# Reading a minibinder interface, one swap at a time

The starting design is a 63-residue minibinder whose two helices lie against a largely helical patch of its target, a putative methyl-accepting chemotaxis sensory transducer from Pseudomonadota. All structures and outcomes here are computed predictions, untested by experiment.

Target sequence: MFPPPKRLCDGLPSIGRQGPSKQTGVKAMKGLLSFLEKAGLVKTDLPAVQPPPADEGAPVAGLEPASPAPASAPAPATPIAQDDGMPLKLDDIYASEGVMASAYPAERLLRLVDGLSAMDEATRQMAIRAMDAADESWTISDPLADAAAKVKALAAHAERLRLNLRQLAQETEGQLNAARLRQEQVVGNIRKQIAELEALASRELARAAQETAAHEASLKAVTEQTARELEQVTQASQRLQSLALQFGTPATTTTGE

Starting binder: SGRGLREVMEAEAFFKRIIAYLRAMLREHPDADEEDRRYVRDFIEILEEILRKAQAKKRRLLS

In silico complex, binder last:
């Protein structure tokens, strides 16, 4: 089983199961901060990307009924997830939500802001004043409009992902309930058949026991009758032998052999 | 006009200084991660565009 191959881009499954050895989901926009940190110029301020929780689903099946029919190979569960370890493709999301390519993309302004936030406060204030002196404020309205469109596109995409997952979860729950009910019906029918066969076996054992008891009683009756007859024979023989002992010459054969 | 030849010249000097510093850092760290180096180069390009705007404004104010 797994845990699922959880990459930093959880919505992007990996066919090969394990992506790169490091979790590298969202391409970090921290290249400038990392570089300046190595140079000893700035404080660290990084957004955290959190991996999703582990998923454990190992059912312990009580053992059980004989497998009914050999099923053909089950259709592989096709996880929706094609996690190939690729970073989230924001441009595809923007295009799918109708955001047109801008000559002044918000990402350019983001790089500027990232660089400014890597500076100390005094330097940042000087940079802001310098940009204002250069009349840069009017040139950022187009990137801000692009950013607003992209924020809306990302929100719409996130809502779509949540709705799709909810729908899939509901469909999967229904499939699991149907499978459970079908299994209960099949096992119940099998148990009913076992009970019928056990009842048949019990009747046959009772029939055989009655037959055996009849034969044993018949043998016992004959055995007792034979014992009574043998006793009478023995008594008669002894009486005849006593005549020979009382009144005559000994008989040559006696015997009880 | 009323603002700011001094302010524009200060902005020009500021951006020149920061750009020169960042270029020196790229020269001093040739073995740094290439993605980090690309981010720094992109940031320098943005600052150079702002510097060009400041220089154009300075020329307007001096004429």
């Amino acid at each position: 089983m797994f845990p699922p191959p959880k990459r930093l881009c959880d919505g992007l499954p990996s066919i090969g199961r394990q992506g790169p050895s490091k979790q590298t989901g969202v391409k970090a926009m921290k290249g400038l901060l990392s570089f300046l940190e190595k140079a000893g110029l700035v404080k660290t301020d990084l957004p955290a990307v959190q991996p999703p929780p582990a998923d454990e689903g190992a059912p312990v099946a009580g053992l059980e009924p004989a497998s009914p029919a050999p099923a053909s190979a089950p259709a592989p569960a096709t996880p929706i997830a094609q996690d190939d370890g690729m970073p989230l493709k924001l441009d595809d999301i923007y295009a799918s939500e109708g955001v047109m390519a801008s000559a002044y993309p918000a990402e350019r302004l983001l790089r500027l802001v990232d660089g400014l936030s890597a500076m100390d406060e005094a330097t940042r204030q000087m940079a802001i004043r310098a940009m204002d002196a250069a009349d840069e404020s009017w040139t950022i309205s187009d990137p801000l409009a692009d950013a607003a469109a992209k924020v809306k596109a990302l929100a719409a995409h996130a809502e779509r992902l949540r709705l799709n997952l909810r729908q899939l979860a509901q469909e999967t729950e229904g499939q699991l309930n149907a499978a459970r009910l079908r299994q209960e019906q099949v096992v119940g029918n099998i148990r009913k058949q076992i009970a019928e066969l056990e009842a048949l076996a019990s009747r046959e054992l009772a029939r055989a026991a009655q037959e055996t008891a009849a034969h044993e009683a018949s043998l016992k009756a004959v055995t007792e009758q034979t014992a009574r007859e043998l006793e009478q024979v023995t008594q008669a023989s002894q009486r005849l032998q006593s005549l020979a002992l009382q009144f005559g010459t000994p008989a040559t054969t006696t015997t009880g052999e | 006009s009323g603002r700011g030849l001094r302010e524009v010249m200060e902005a020009e000097a500021f951006f020149k200084r920061i750009i020169a510093y960042l270029r020196a850092m790229l020269r001093e760290h040739p073995d740094a991660d290439e993605e980090d180096r690309r981010y720094v180069r992109d940031f320098i390009e943005i600052l150079e565009e702002i510097l060009r705007k400041a220089q154009a404004k300075k020329r307007r104010l001096l004429s």

The binder's first helix sets A11, F14 and F15 against the target between T123 and M131. Its second lays F43, I46 and I50 around target L112, flanked by salt bridges to target R108, R111, D135 and E136. The middle of the binder also meets the target between A28 and L36.

Each step is compared with the reference, the best design so far.

## 1. F14Y

Binder F14 rests on target T123, M126 and A127. What does adding a hydroxyl do?

Prediction: The swap is expected to hurt. No reliable pose emerges, but a polar group may be costly on this mostly nonpolar patch.

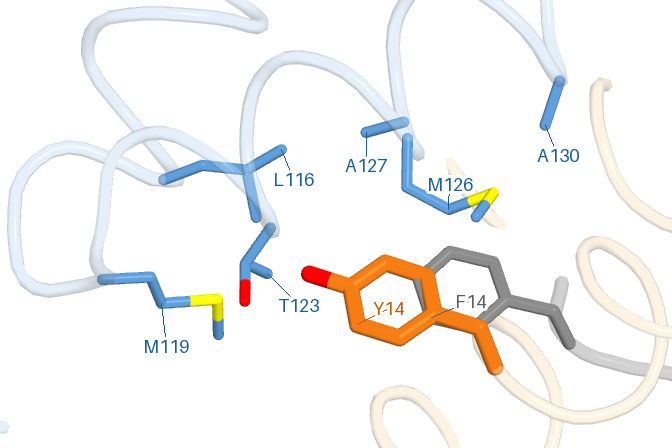
F14Y, with the old side chain gray, the new one orange and target residues, including T123, M126 and A127, blue. These views use one predicted model apiece and draw its polar contacts as dashes; the text counts only contacts that most of the models share.

## 2. A54L

Binder A54, in the second helix, grazes target A134. How does a larger hydrophobic group fare?

Prediction: The modelled interaction gets weaker. The pose is uncertain, so crowding is only a possible explanation.

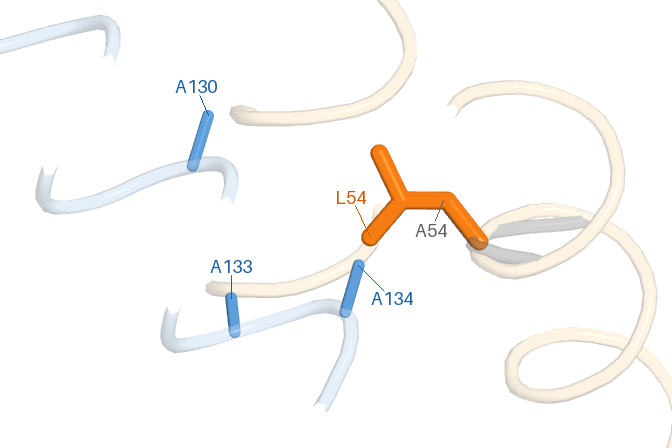
A54L laid onto the earlier pose, beside target A130, A133 and A134.

## 3. Y21Q

Binder Y21, in the first helix, only brushes target L41. What happens with glutamine?

Prediction: This variant is predicted to bind better and becomes the reference. Q21 has no consistent target partner, so contacts do not explain the gain.

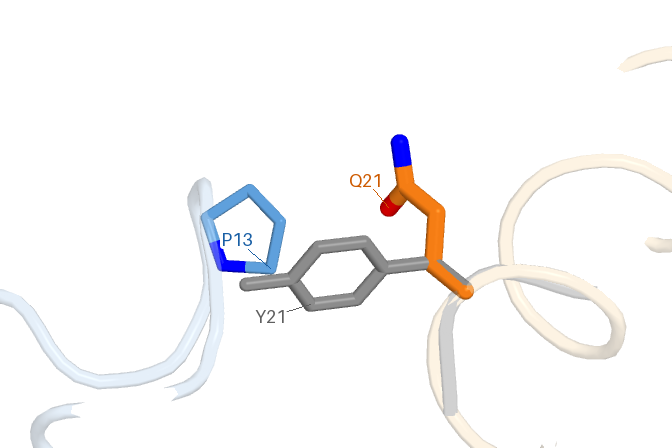
Y21Q near target P13, with the old binder laid onto the new pose.

## 4. F43A

Binder F43 lies against target L112, G115 and M119. What if its ring goes?

Prediction: Modelled binding is about the same, and the reference stays. A43 touches target G115, and the binder shifts, bringing its I18 and L22 onto target M119 and its L47 onto target L112. These gains may be offset as binder F14 leaves target A130 and binder D42 loses its salt bridge to target R111.

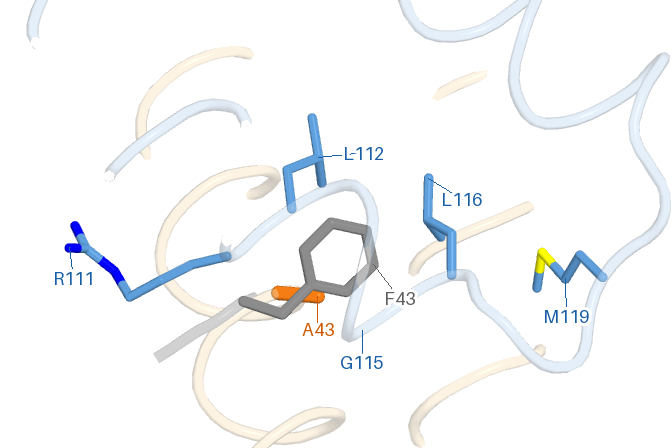
F43A among target L112, G115 and M119.

## 5. Y39R

In the reference, binder Y39 on the second helix contacts target R111 and D114 and hydrogen-bonds to the backbone of G115. How does arginine compare?

Prediction: The modelled interaction gets stronger, and Y39R is carried forward. The binder repositions, with R39 just skimming target L32 and the bridge from binder D42 to target R111 gone. These contacts offer no clear reason for the gain.

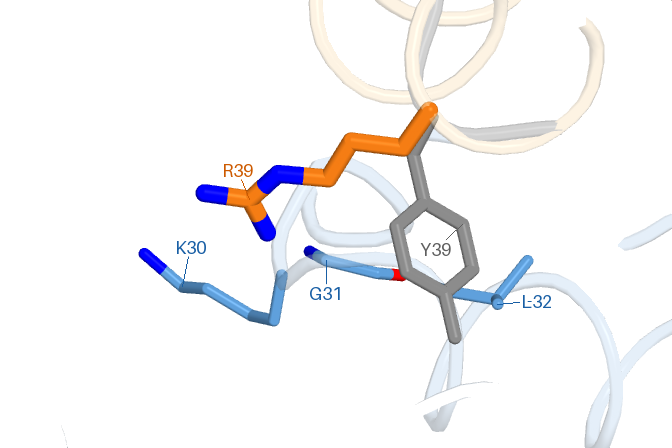
Y39R near target K30, G31 and L32, with the old binder laid onto the new pose.

## 6. F43A

With R39 in place, binder F43 still covers target L112, G115 and M119. What does alanine do now?

Prediction: This time the swap is expected to help, and it joins the reference. A43 meets target L112 and G115. The binder shifts, again setting I18 and L22 on target M119 and L47 on target L112, though its K53 loses a salt bridge to target E136. A small residue probably lets its neighbors close in, with a benefit that depends on the surrounding sequence.

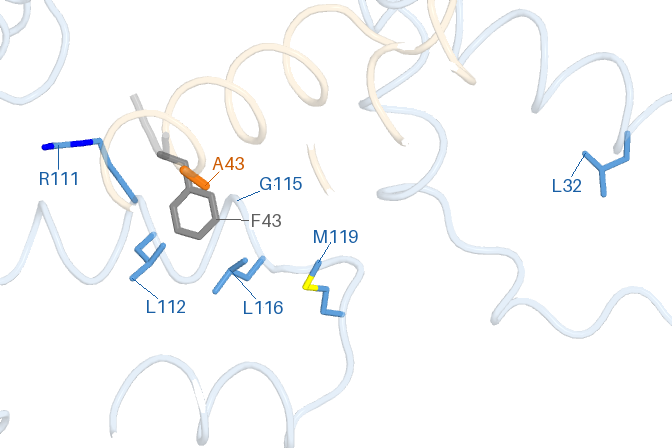
F43A beside target L112, G115, L116 and M119.

## 7. A54E

Binder A54 now sits against target A134. What does glutamate bring?

Prediction: The variant is predicted to bind worse. E54 keeps that contact, but binder A11 leaves target A130 and binder K57 loses its hydrogen bond to target A133, despite new contacts elsewhere. Together with A54L, this suggests that the position suits a small side chain.

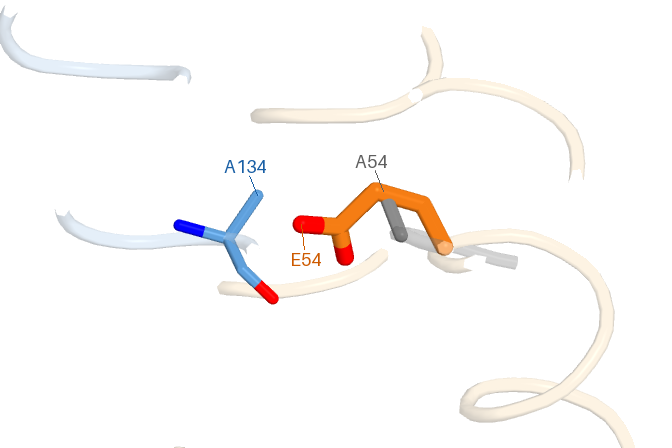
A54E next to target A134.

## 8. F14Y

Binder F14 currently touches target M126 and A127. How does tyrosine fare in this setting?

Prediction: The modelled interaction gets far weaker. Y14 keeps both contacts and hydrogen-bonds to the backbone of target T123. That bond may not repay the cost of taking the hydroxyl out of water.

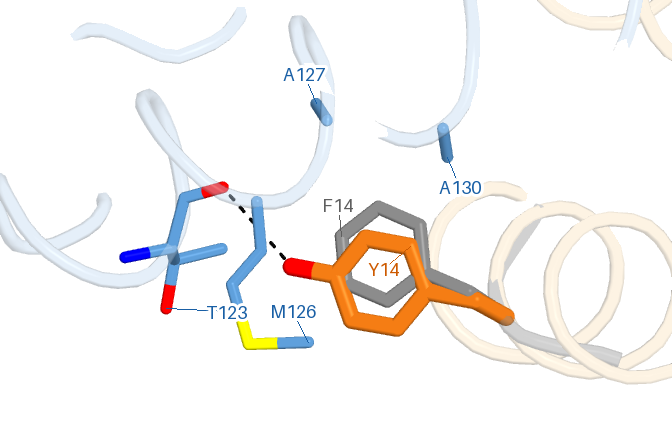
F14Y against target T123, M126, A127 and A130.

## 9. A43N

Binder A43 nestles against target L112 and G115. What follows from a somewhat larger, polar residue?

Prediction: Asparagine is expected to hurt badly. The binder cannot be placed with confidence, though an amide plausibly lacks hydrogen-bond partners in this nonpolar spot.

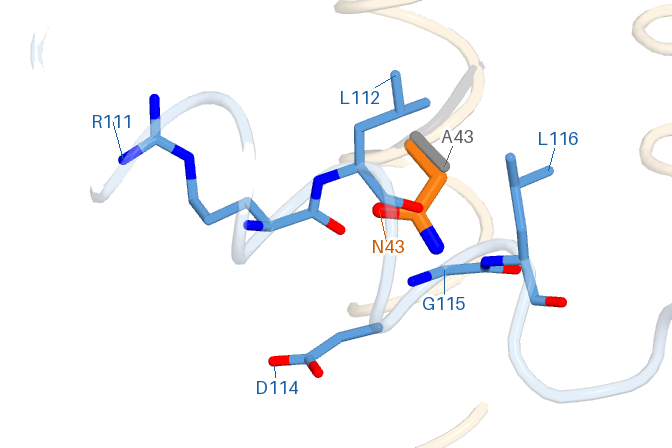
A43N laid onto the earlier pose, near target L112, G115 and L116.

## 10. K57I

Binder K57, late in the second helix, hydrogen-bonds to the backbone of target A133 and touches E136. What if it becomes isoleucine?

Prediction: This design is predicted to bind far worse, with no dependable pose. Losing the hydrogen bond and a positive charge near acidic residues may matter in this particular reference.

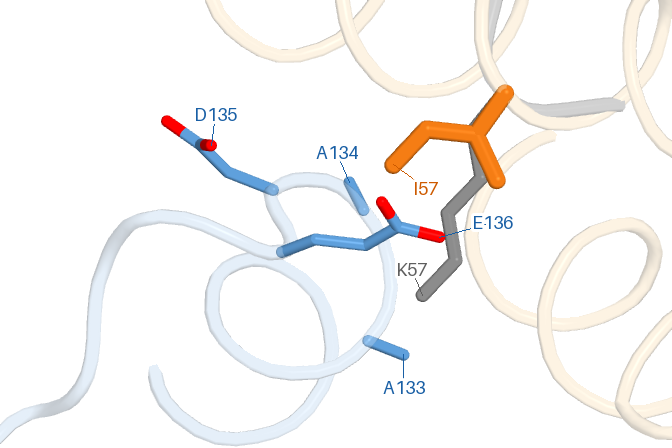
K57I laid onto the earlier pose, beside target A133 through E136.

## 11. R39H

Binder R39 lightly touches target D114 and G115. How does histidine compare?

Prediction: Expected binding hardly changes, so R39 stays. H39 rests on target D114, suggesting that arginine itself is not essential.

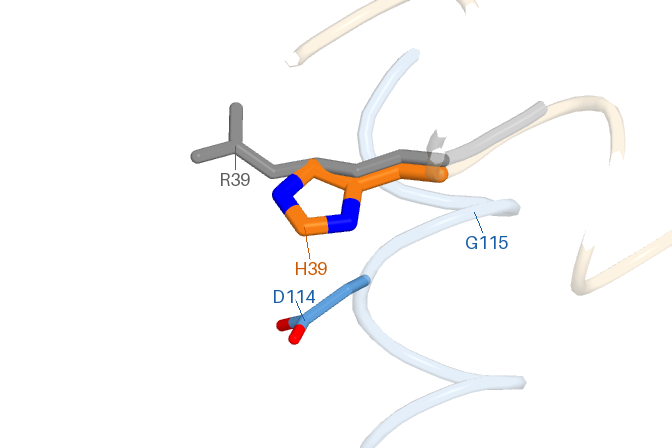
R39H beside target D114 and G115.

## 12. E7F

Binder E7, in the first helix, scarcely reaches target A133. What does an aromatic ring do here?

Prediction: The swap is expected to hurt. F7 settles on target A133, but binder A11 and A54 lose target A130 and A134, respectively. The ring may prop these small residues away from the surface.

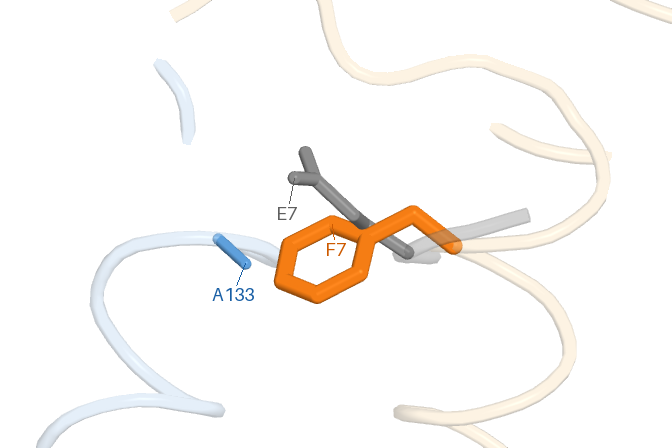
E7F next to target A133.

## 13. I50W

Binder I50 contacts target M131. What happens with the much larger tryptophan?

Prediction: The modelled interaction gets stronger, and I50W enters the reference. W50 spans target M131, D135 and W138, although binder I18 leaves target M119. The broad ring probably covers surface that isoleucine cannot reach.

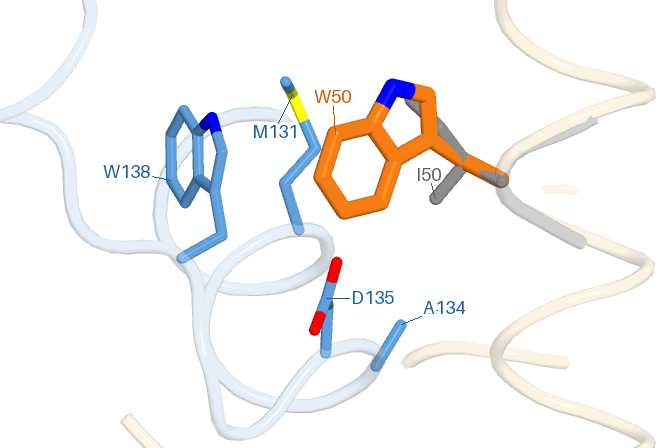
I50W among target M131, A134, D135 and W138.

## 14. V40S

Binder V40, in the second helix, grazes target G115. What does a small polar residue change?

Prediction: Modelled binding holds level, and V40 stays. S40 makes no lasting target contact and nearby packing rearranges, so the position seems peripheral.

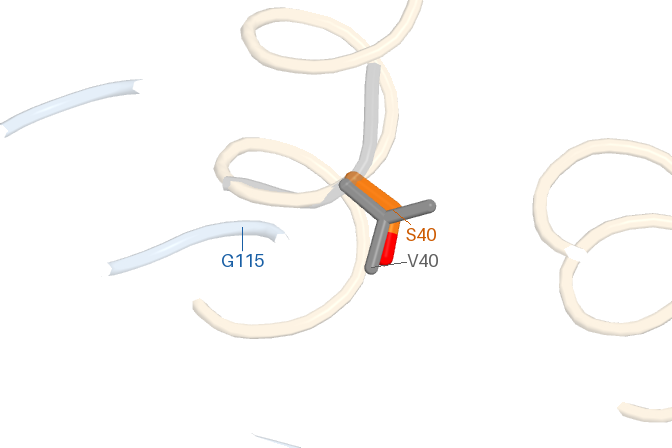
V40S near target G115.

## 15. V8Y

Binder V8, in the first helix, brushes target A133. What comes of tyrosine's longer reach?

Prediction: The variant is predicted to bind about as well and is not kept. Y8 touches target A134 and hydrogen-bonds to E136. Meanwhile binder A54 loses target A134 and binder K57 its bond to target A133, so gains and losses may cancel.

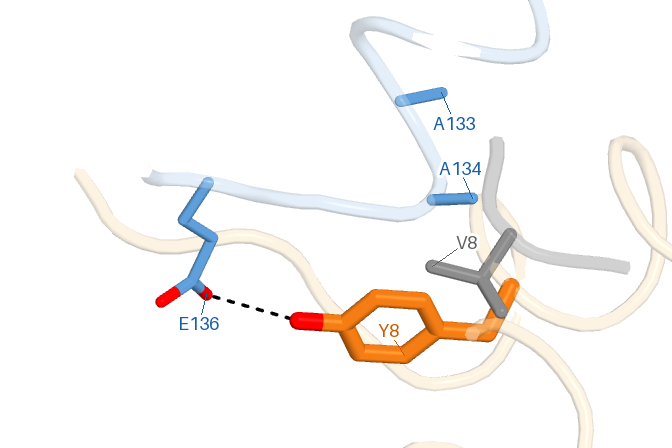
V8Y beside target A133, A134 and E136.

## 16. I46Y

Binder I46 lies against target R108, R111 and L112. How does tyrosine fare there?

Prediction: It is predicted to bind worse. Y46 trades target R111 for M131, and binder A54 leaves target A134. The ring may fit less neatly beside binder W50, which already covers target M131.

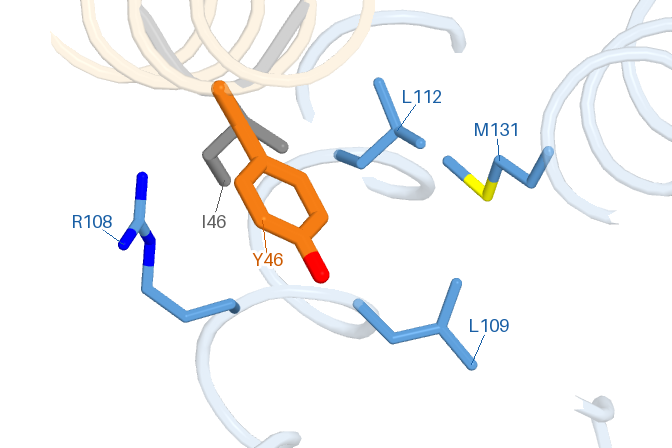
I46Y near target R108, L112 and M131, with the old binder laid onto the new pose.

## 17. K57I

With W50 present, binder K57 bonds to the backbone of target A133 and touches A134 and E136. What does isoleucine do now?

Prediction: The modelled interaction is essentially unchanged, and K57 stays. I57 contacts target A134, as binder F15 and K53 now do too. Binder W50 may anchor this end well enough to make the lysine dispensable.

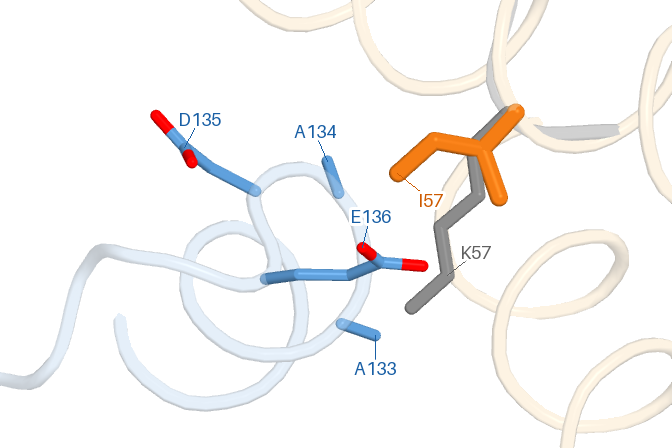
K57I beside target A133 through E136.

## What this target wants

The best design carries Y21Q/Y39R/F43A/I50W. It is predicted to bind far better than the start, with a confidently modelled interface.

Final binder: SGRGLREVMEAEAFFKRIIAQLRAMLREHPDADEEDRRRVRDAIEILEEWLRKAQAKKRRLLS

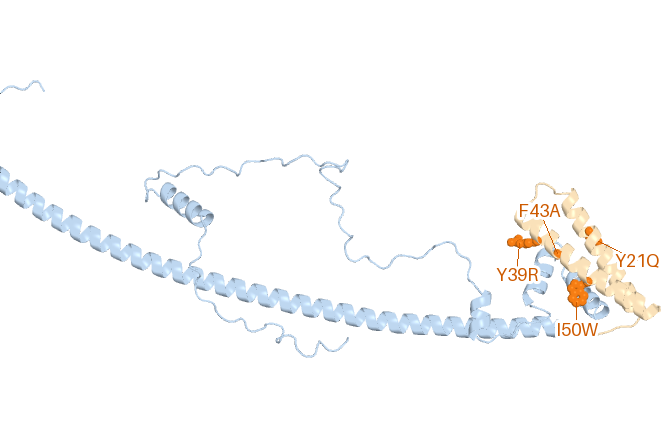
The final complex, with the target pale blue, the binder pale orange and side chains that differ from the start as orange spheres.

The predictions favor a nonpolar core with carefully placed bulk. On the binder's first helix, F14 and F15 cover the target from T123 to M131, while L22 meets target L116 and M119. On the second, they favor alanine at 43 opposite target G115, aliphatic I46 and L47 around target L112, tryptophan at 50 reaching target W138, and alanine at 54 against target A134.

Charged residues line the edge, where binder E49 pairs with target R108 and binder K53 with target D135. Lysine is the safer choice at binder position 57, though it matters less with W50 present. Glutamine at 21 and arginine or histidine at 39 are favored over tyrosine, for reasons the contacts leave open.

On the binder, the predictions advise against a hydroxyl on F14, asparagine at 43, larger residues at 54, phenylalanine at 7 and tyrosine at 46, even where the swap adds a contact.